Client: What is the target?

Consultant: It is a Streptomyces antitoxin of the prevent-host-death family, from a type II toxin-antitoxin system, possibly just one domain of it.

Client: Here are the sequences. Where does the binder sit?

Target: MPNDALRDPSEHLRLHWGEVLADAAHRGVHREVTRNDRVVAVFVPPDWYATARRTHPAPQPQSWTSRAGREDLTRVLDAVEYEGAHATITRYGRPAAAVVPTAWYESATAASRSDDDSRS

Starting minibinder, 66 residues: NKNLTPEERKALKADKLEILAFQLIDIVGKGEEMVKNPGKATKEDILELISMIQDAISHAERIAEI

Here is the predicted structure of the unmutated complex.
Amino acid sequence: MPNDALRDPSEHLRLHWGEVLADAAHRGVHREVTRNDRVVAVFVPPDWYATARRTHPAPQPQSWTSRAGREDLTRVLDAVEYEGAHATITRYGRPAAAVVPTAWYESATAASRSDDDSRS
Amino acid sequence: NKNLTPEERKALKADKLEILAFQLIDIVGKGEEMVKNPGKATKEDILELISMIQDAISHAERIAEI
């Protein structure tokens, strides 16, 4: 079951931005983002996101350049957590990651691992 | 944490070097796209490239401590 998401506080993402984006874009890493030990968003691989949207309707994602997304990560996370927004982080015109609400993420992954989730 | 066995330390370093390699691939990719478009890089393109390079340098410095 491919659900070995990492979990890191938002400041870790800001400090290790290039690594976080490389992990998502090239290594298929899913990463839950925390504030005060509470998950507020999930960074996901862009190809996984494109596929997941086919079975789980999502609003049009807000587009952020990589530099802007890092500088304004708080705004990105606030929109995702409080407004249910989706975001894409792009580098030279290509998606490097998507940022999605926790509830949407859990719903989008439930069909592939529903039994594991019910036992936790 | 620095309390790894030699085998664990080697594996950690290898994992982090792989990430660094992808960061470098991304940097080269951005540079190639800018060269491919003769309208030239904007200031924003250059600033993003600088940021990517700075991130890679910082990551490499952390790897050197493994």

Consultant: Its two main helices face an arginine-rich site. On the target, this includes H16 in a loop, the helical residues G18, E19, H26, R27, S66, R67 and R70, and the strand residues R91 and R94 flanking Y92. All structures and binding changes here are computed predictions, not observations. Each round is compared with the baseline, the best design so far.

Client: Does F22N+E44S make the binder stick better?

Consultant: No, predicted binding is far worse. In the baseline, F22 on the first helix rests against target H26 and R27, and E44 on the second forms a salt bridge with target R67. The variant gives up both a ring and a charge and cannot be placed reliably, so the blame cannot be divided.

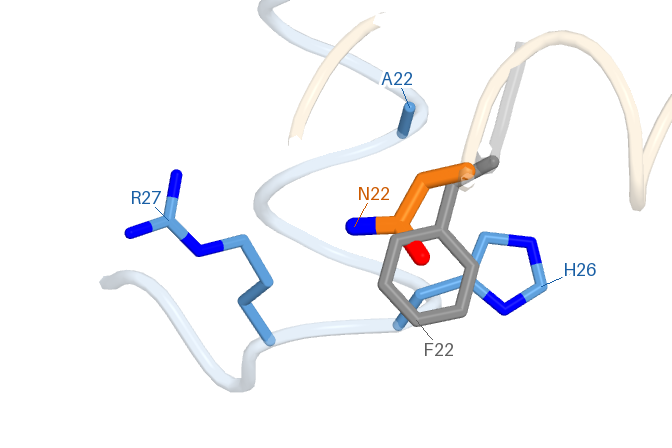
F22N near target A22, H26 and R27, with the old side chain gray, the new one orange and target residues blue. Each close-up shows one of several predicted models, with close polar atoms joined by dashes; the text counts only contacts that most of the models share.

Client: Does G29A+R62K lose affinity?

Consultant: Yes, predicted affinity drops sharply. First-helix G29 only grazes target Y92, while second-helix R62 hydrogen-bonds to target H16, lies against it and pairs with target E19. Lysine keeps the charge without arginine's flat, multi-donor tip. That may matter, but two residues change and the bound arrangement is uncertain.

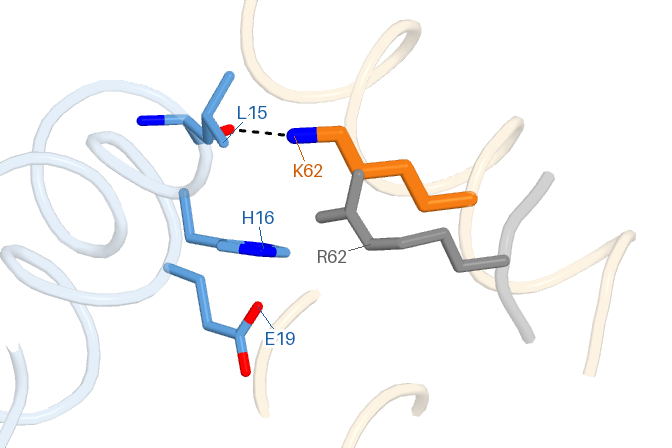
R62K beside target L15, H16 and E19.

Client: Does D26E damage the interface?

Consultant: Yes, binding likely suffers badly. Binder D26, on the first helix, hydrogen-bonds to target H26 and forms a salt bridge with target R91. The variant has no dependable placement. Since the charge is unchanged, I infer that one extra carbon spoils the fit.

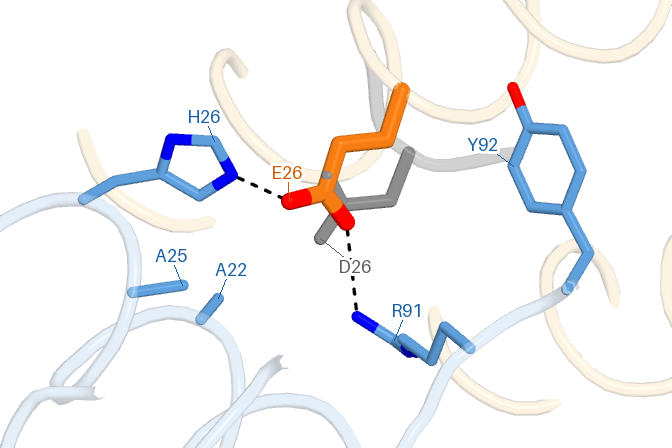
D26E among target H26, R91 and Y92.

Client: Does G29L improve binding?

Consultant: No, predicted binding stays roughly where it was. Leucine settles against target Y92, which glycine hardly reaches, and binder D26 gains a hydrogen bond to that tyrosine. The contacts do not explain why this brings no benefit. The baseline keeps glycine.

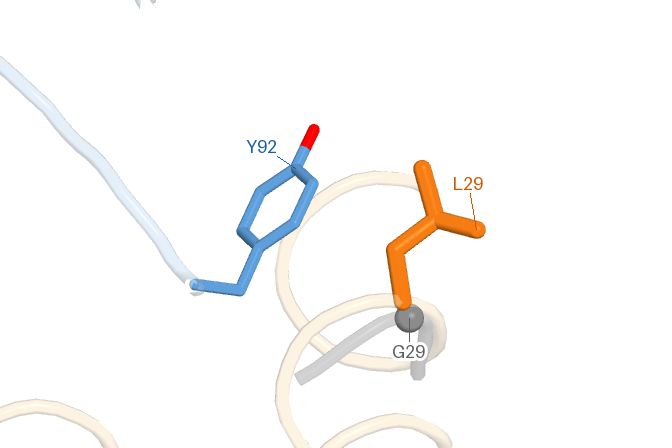
G29L next to target Y92.

Client: Does R62A cost affinity?

Consultant: Yes, a large loss is predicted, with no trustworthy bound structure. Alanine can neither hydrogen-bond to target H16 nor pair with target E19, so this lone substitution suggests that arginine is an anchor.

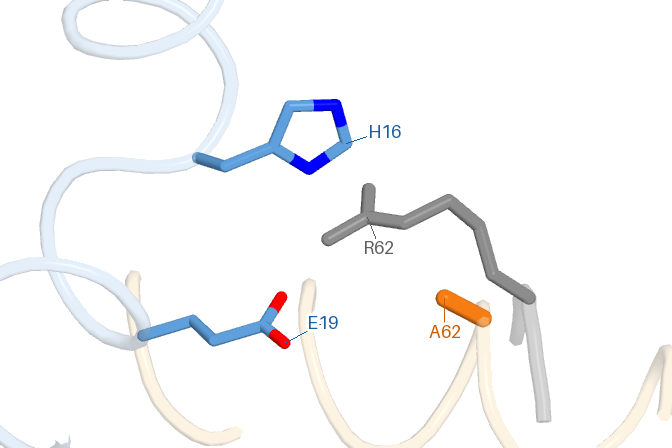
R62A with target H16 and E19.

Client: Is R62N harmful to the interface?

Consultant: Yes, binding likely suffers, though less than with alanine. The placement is again unresolved. Asparagine can hydrogen-bond, but is short and neutral, so it probably cannot link target H16 and E19 as arginine does.

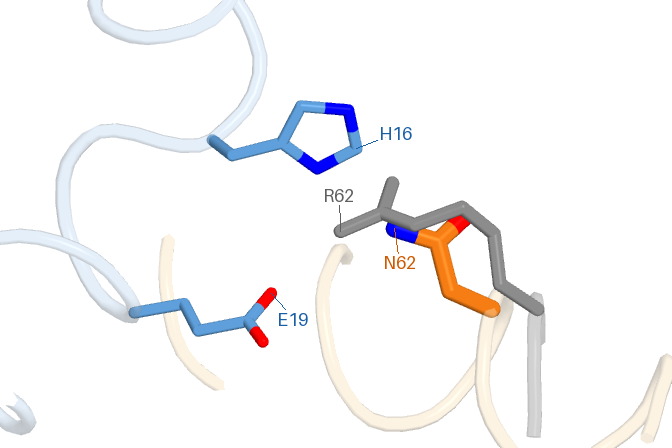
R62N with target H16 and E19.

Client: Would D26Q give a tighter binder?

Consultant: No, predicted binding is much weaker, and no clear arrangement emerges. Glutamine has glutamate's extra length and lacks the charge that pairs with target R91. Both replacements suggest that the spot between target H26 and R91 suits a short acid.

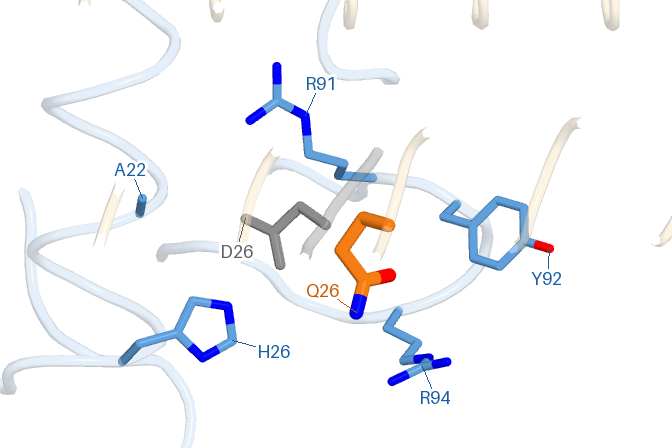
D26Q near target H26, R91 and Y92.

Client: Does E44Q lose affinity?

Consultant: Yes, affinity is predicted to fall. Glutamine is about the size of glutamate but cannot form its salt bridge with target R67. That points to the charge, although the variant's position is uncertain.

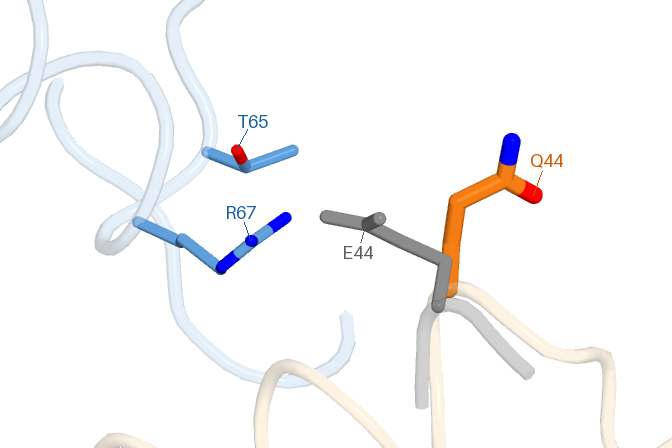
E44Q beside target T65 and R67.

Client: Does F22L hurt the interface?

Consultant: Yes, binding likely weakens, and the complex is poorly defined. Leucine is still hydrophobic, but presumably cannot match the broad, flat face that phenylalanine offers target H26 and R27.

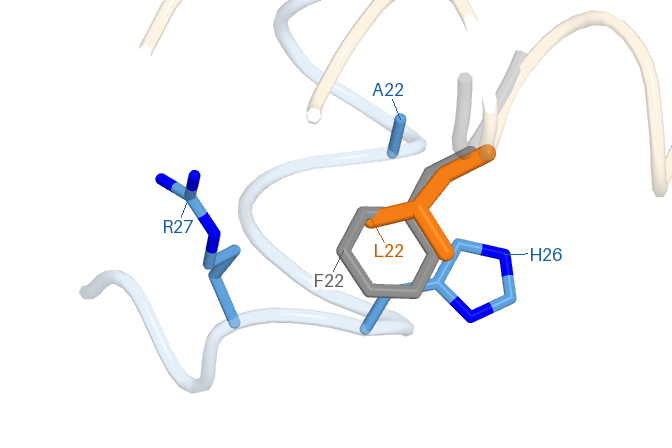
F22L near target A22, H26 and R27.

Client: Does E18Y help the binder stick?

Consultant: No, it makes predicted binding worse. Binder E18, on the first helix, forms a salt bridge with target R27. Neutral, bulky tyrosine cannot do that, but without a reliable structure I cannot tell whether charge or size is responsible.

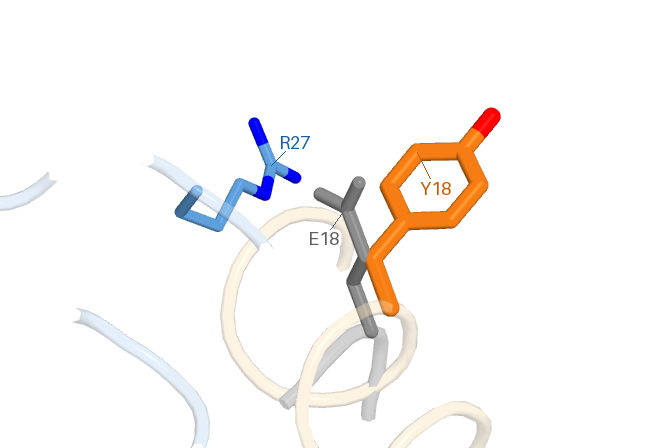
E18Y beside target R27.

Client: Does F22S give up affinity?

Consultant: Yes, the predicted loss is large, with no settled binding position. Small, polar serine would leave target H26 and R27 largely uncovered. It fares worse than leucine, which suggests that both bulk and ring shape count.

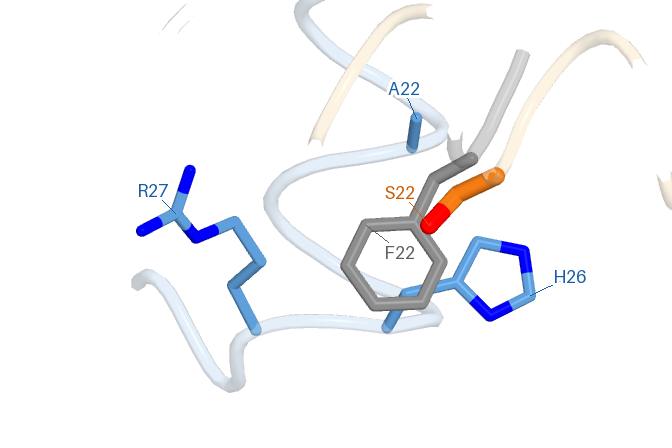
F22S near target A22, H26 and R27.

Client: Does S51E damage the interface?

Consultant: No, it likely benefits binding greatly. Serine, on the second helix, only brushes target R70. Glutamate lies along that arginine and forms salt bridges with both it and target R67, so its reach and charge probably satisfy a positive patch. S51E joins the baseline.

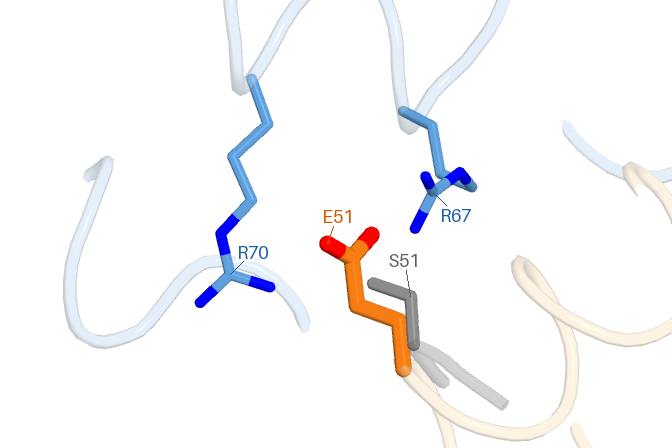
S51E with target R67 and R70.

Client: Does D55N strengthen binding?

Consultant: No, predicted binding becomes far worse. Second-helix D55 sits against target G18, hydrogen-bonds to its backbone and pairs with target R70. The variant cannot be positioned with confidence. Asparagine has nearly the same shape, so the missing charge is the likely cause.

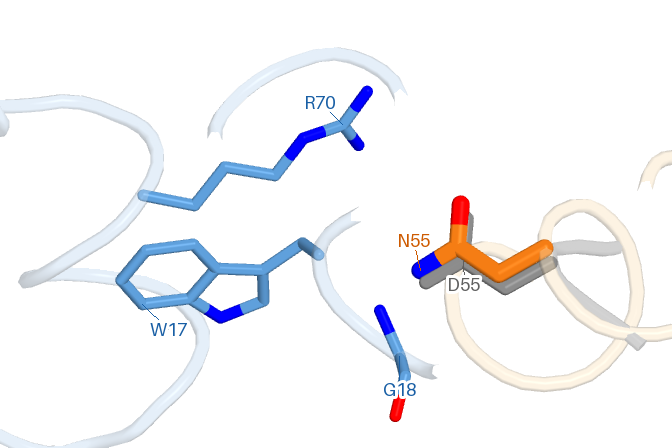
D55N among target W17, G18 and R70.

Client: Does the F22Y variant lose affinity?

Consultant: No, predicted affinity is preserved. Tyrosine meets target H26 and R27 as phenylalanine does, supporting the idea that a ring is what matters. Binder E18 loses its salt bridge with target R27 at no evident net cost. The baseline retains phenylalanine.

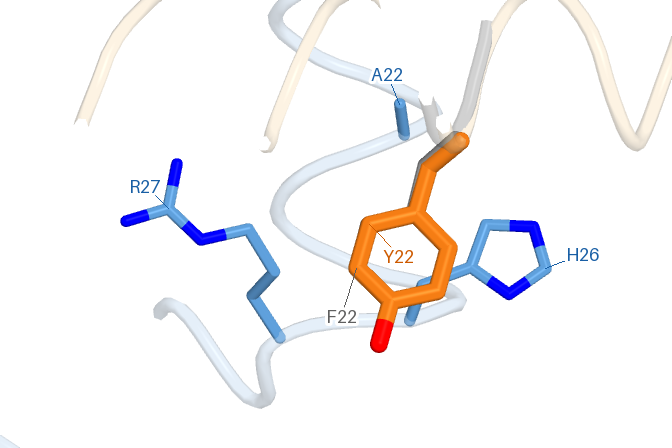
F22Y near target A22, H26 and R27.

Client: Does D26Q do damage now that the baseline carries S51E?

Consultant: Yes, binding likely suffers heavily here too. Glutamine gives up the bonds to target H26 and R91 and only skims target R91 and Y92. Binder I19, F22 and Q23 also lose some packing. New polar contacts from binder D15, K16 and E18 apparently do not compensate.

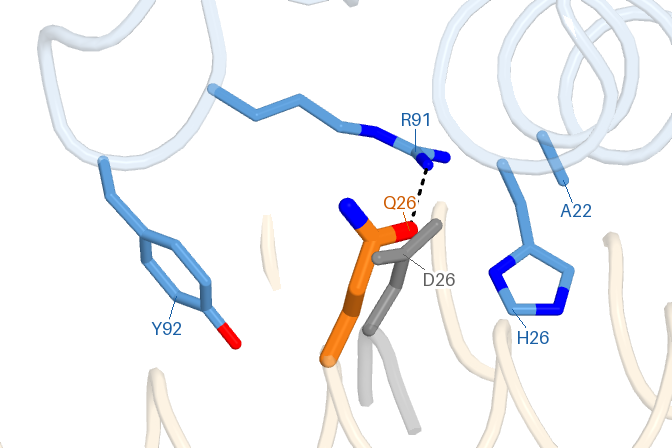
D26Q with target A22, H26, R91 and Y92.

Client: Does K30Y make the binder stick better?

Consultant: Yes, it improves predicted binding. On the first helix, lysine contacts target Y92, whereas tyrosine lies against both Y92 and R91. A neutral ring probably suits this aromatic, positive patch better than another positive charge. Binder M34 and D45 now meet target Y92 as well. At target R27, binder D15 gains a backbone hydrogen bond and binder E18 loses its salt bridge. K30Y is carried forward.

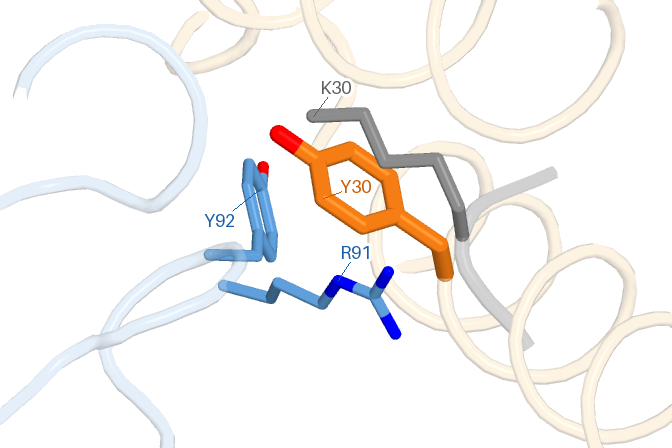
K30Y beside target R91 and Y92.

Client: Does E48W reduce affinity?

Consultant: Yes, predicted affinity falls steeply. Second-helix E48 hydrogen-bonds to target S66 and the backbone of target R67. Tryptophan still touches both and reaches target W17, but makes neither bond. Binder L47 and E51 also lose packing against target R67, although binder E18 regains its salt bridge. Bulk seems a poor exchange for those hydrogen bonds.

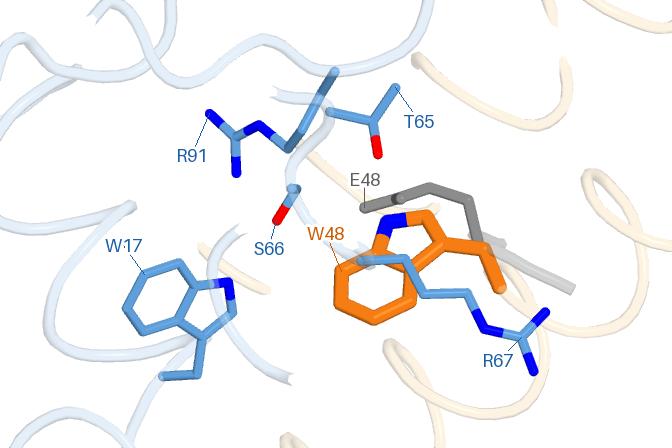
E48W among target W17, S66, R67 and R91.

Client: Does Q23D+E51R harm the interface?

Consultant: Yes, binding likely suffers severely, and no credible complex emerges. First-helix Q23 rests against target G18 and E19, so aspartate would put an acid near an acid. Arginine at binder position 51 would face target R67 and R70, replacing attraction with repulsion. Either or both could be responsible.

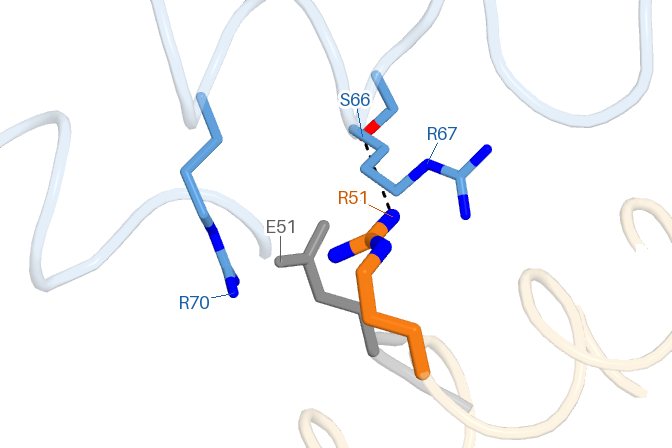
E51R near target S66, R67 and R70.

Client: Does Q23M+H59L improve binding?

Consultant: Yes, predicted binding improves, and both substitutions enter the baseline. Methionine keeps glutamine's contact with target G18 but leaves target E19. On the second helix, H59 lies against that glutamate, while leucine scarcely reaches it. Binder K16 now pairs with target E19, and binder E48 gains contact with target R91. Nonpolar side chains may suit these positions, or the new salt bridge may help, but neither substitution can be credited alone.

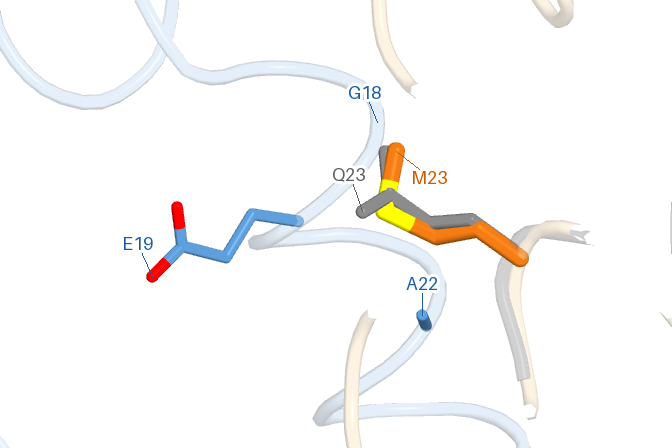
Q23M near target G18, E19 and A22.

Client: Which design is best overall?

Consultant: The one carrying Q23M+K30Y+S51E+H59L. It is predicted to bind far better than the starting design, with a confidently modelled interface.

Its sequence: NKNLTPEERKALKADKLEILAFMLIDIVGYGEEMVKNPGKATKEDILELIEMIQDAISLAERIAEI

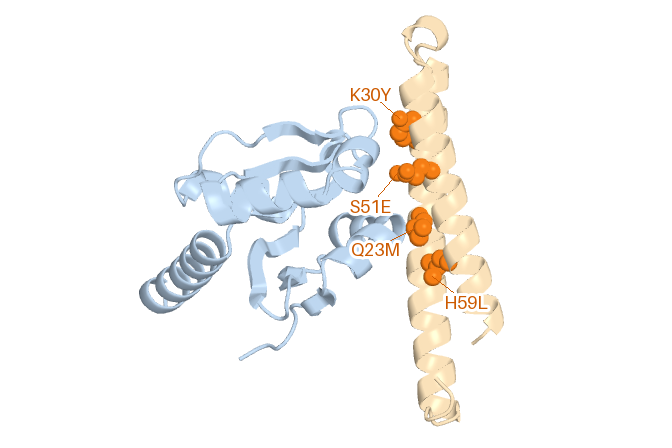
The whole final complex, with the target pale blue, the binder pale orange and side chains that differ from the start as orange spheres.

Client: What does this target want from a binder?

Consultant: The predictions favor acids facing its arginines. On the binder, that means E44 for target R67, E51 for target R67 and R70, D55 for target R70 and the G18 backbone, and a short D26 for target H26 and R91. Binder E48 supplies hydrogen bonds to target S66 and the R67 backbone. Target H16 and E19 call for the opposite charge, provided by binder R62.

They also favor rings on the binder's first helix: phenylalanine or tyrosine at 22 against target H26 and R27, and tyrosine at 30 against target R91 and Y92. Methionine at binder position 23 and leucine at 59 are supported only as a pair.

On the binder, they argue against neutralizing D26, E44 or D55, lengthening D26, shortening R62, removing the ring at 22, or putting bulky aromatics at 18 or 48. Placing like charges face to face also looks unfavorable, though that evidence comes from a double substitution.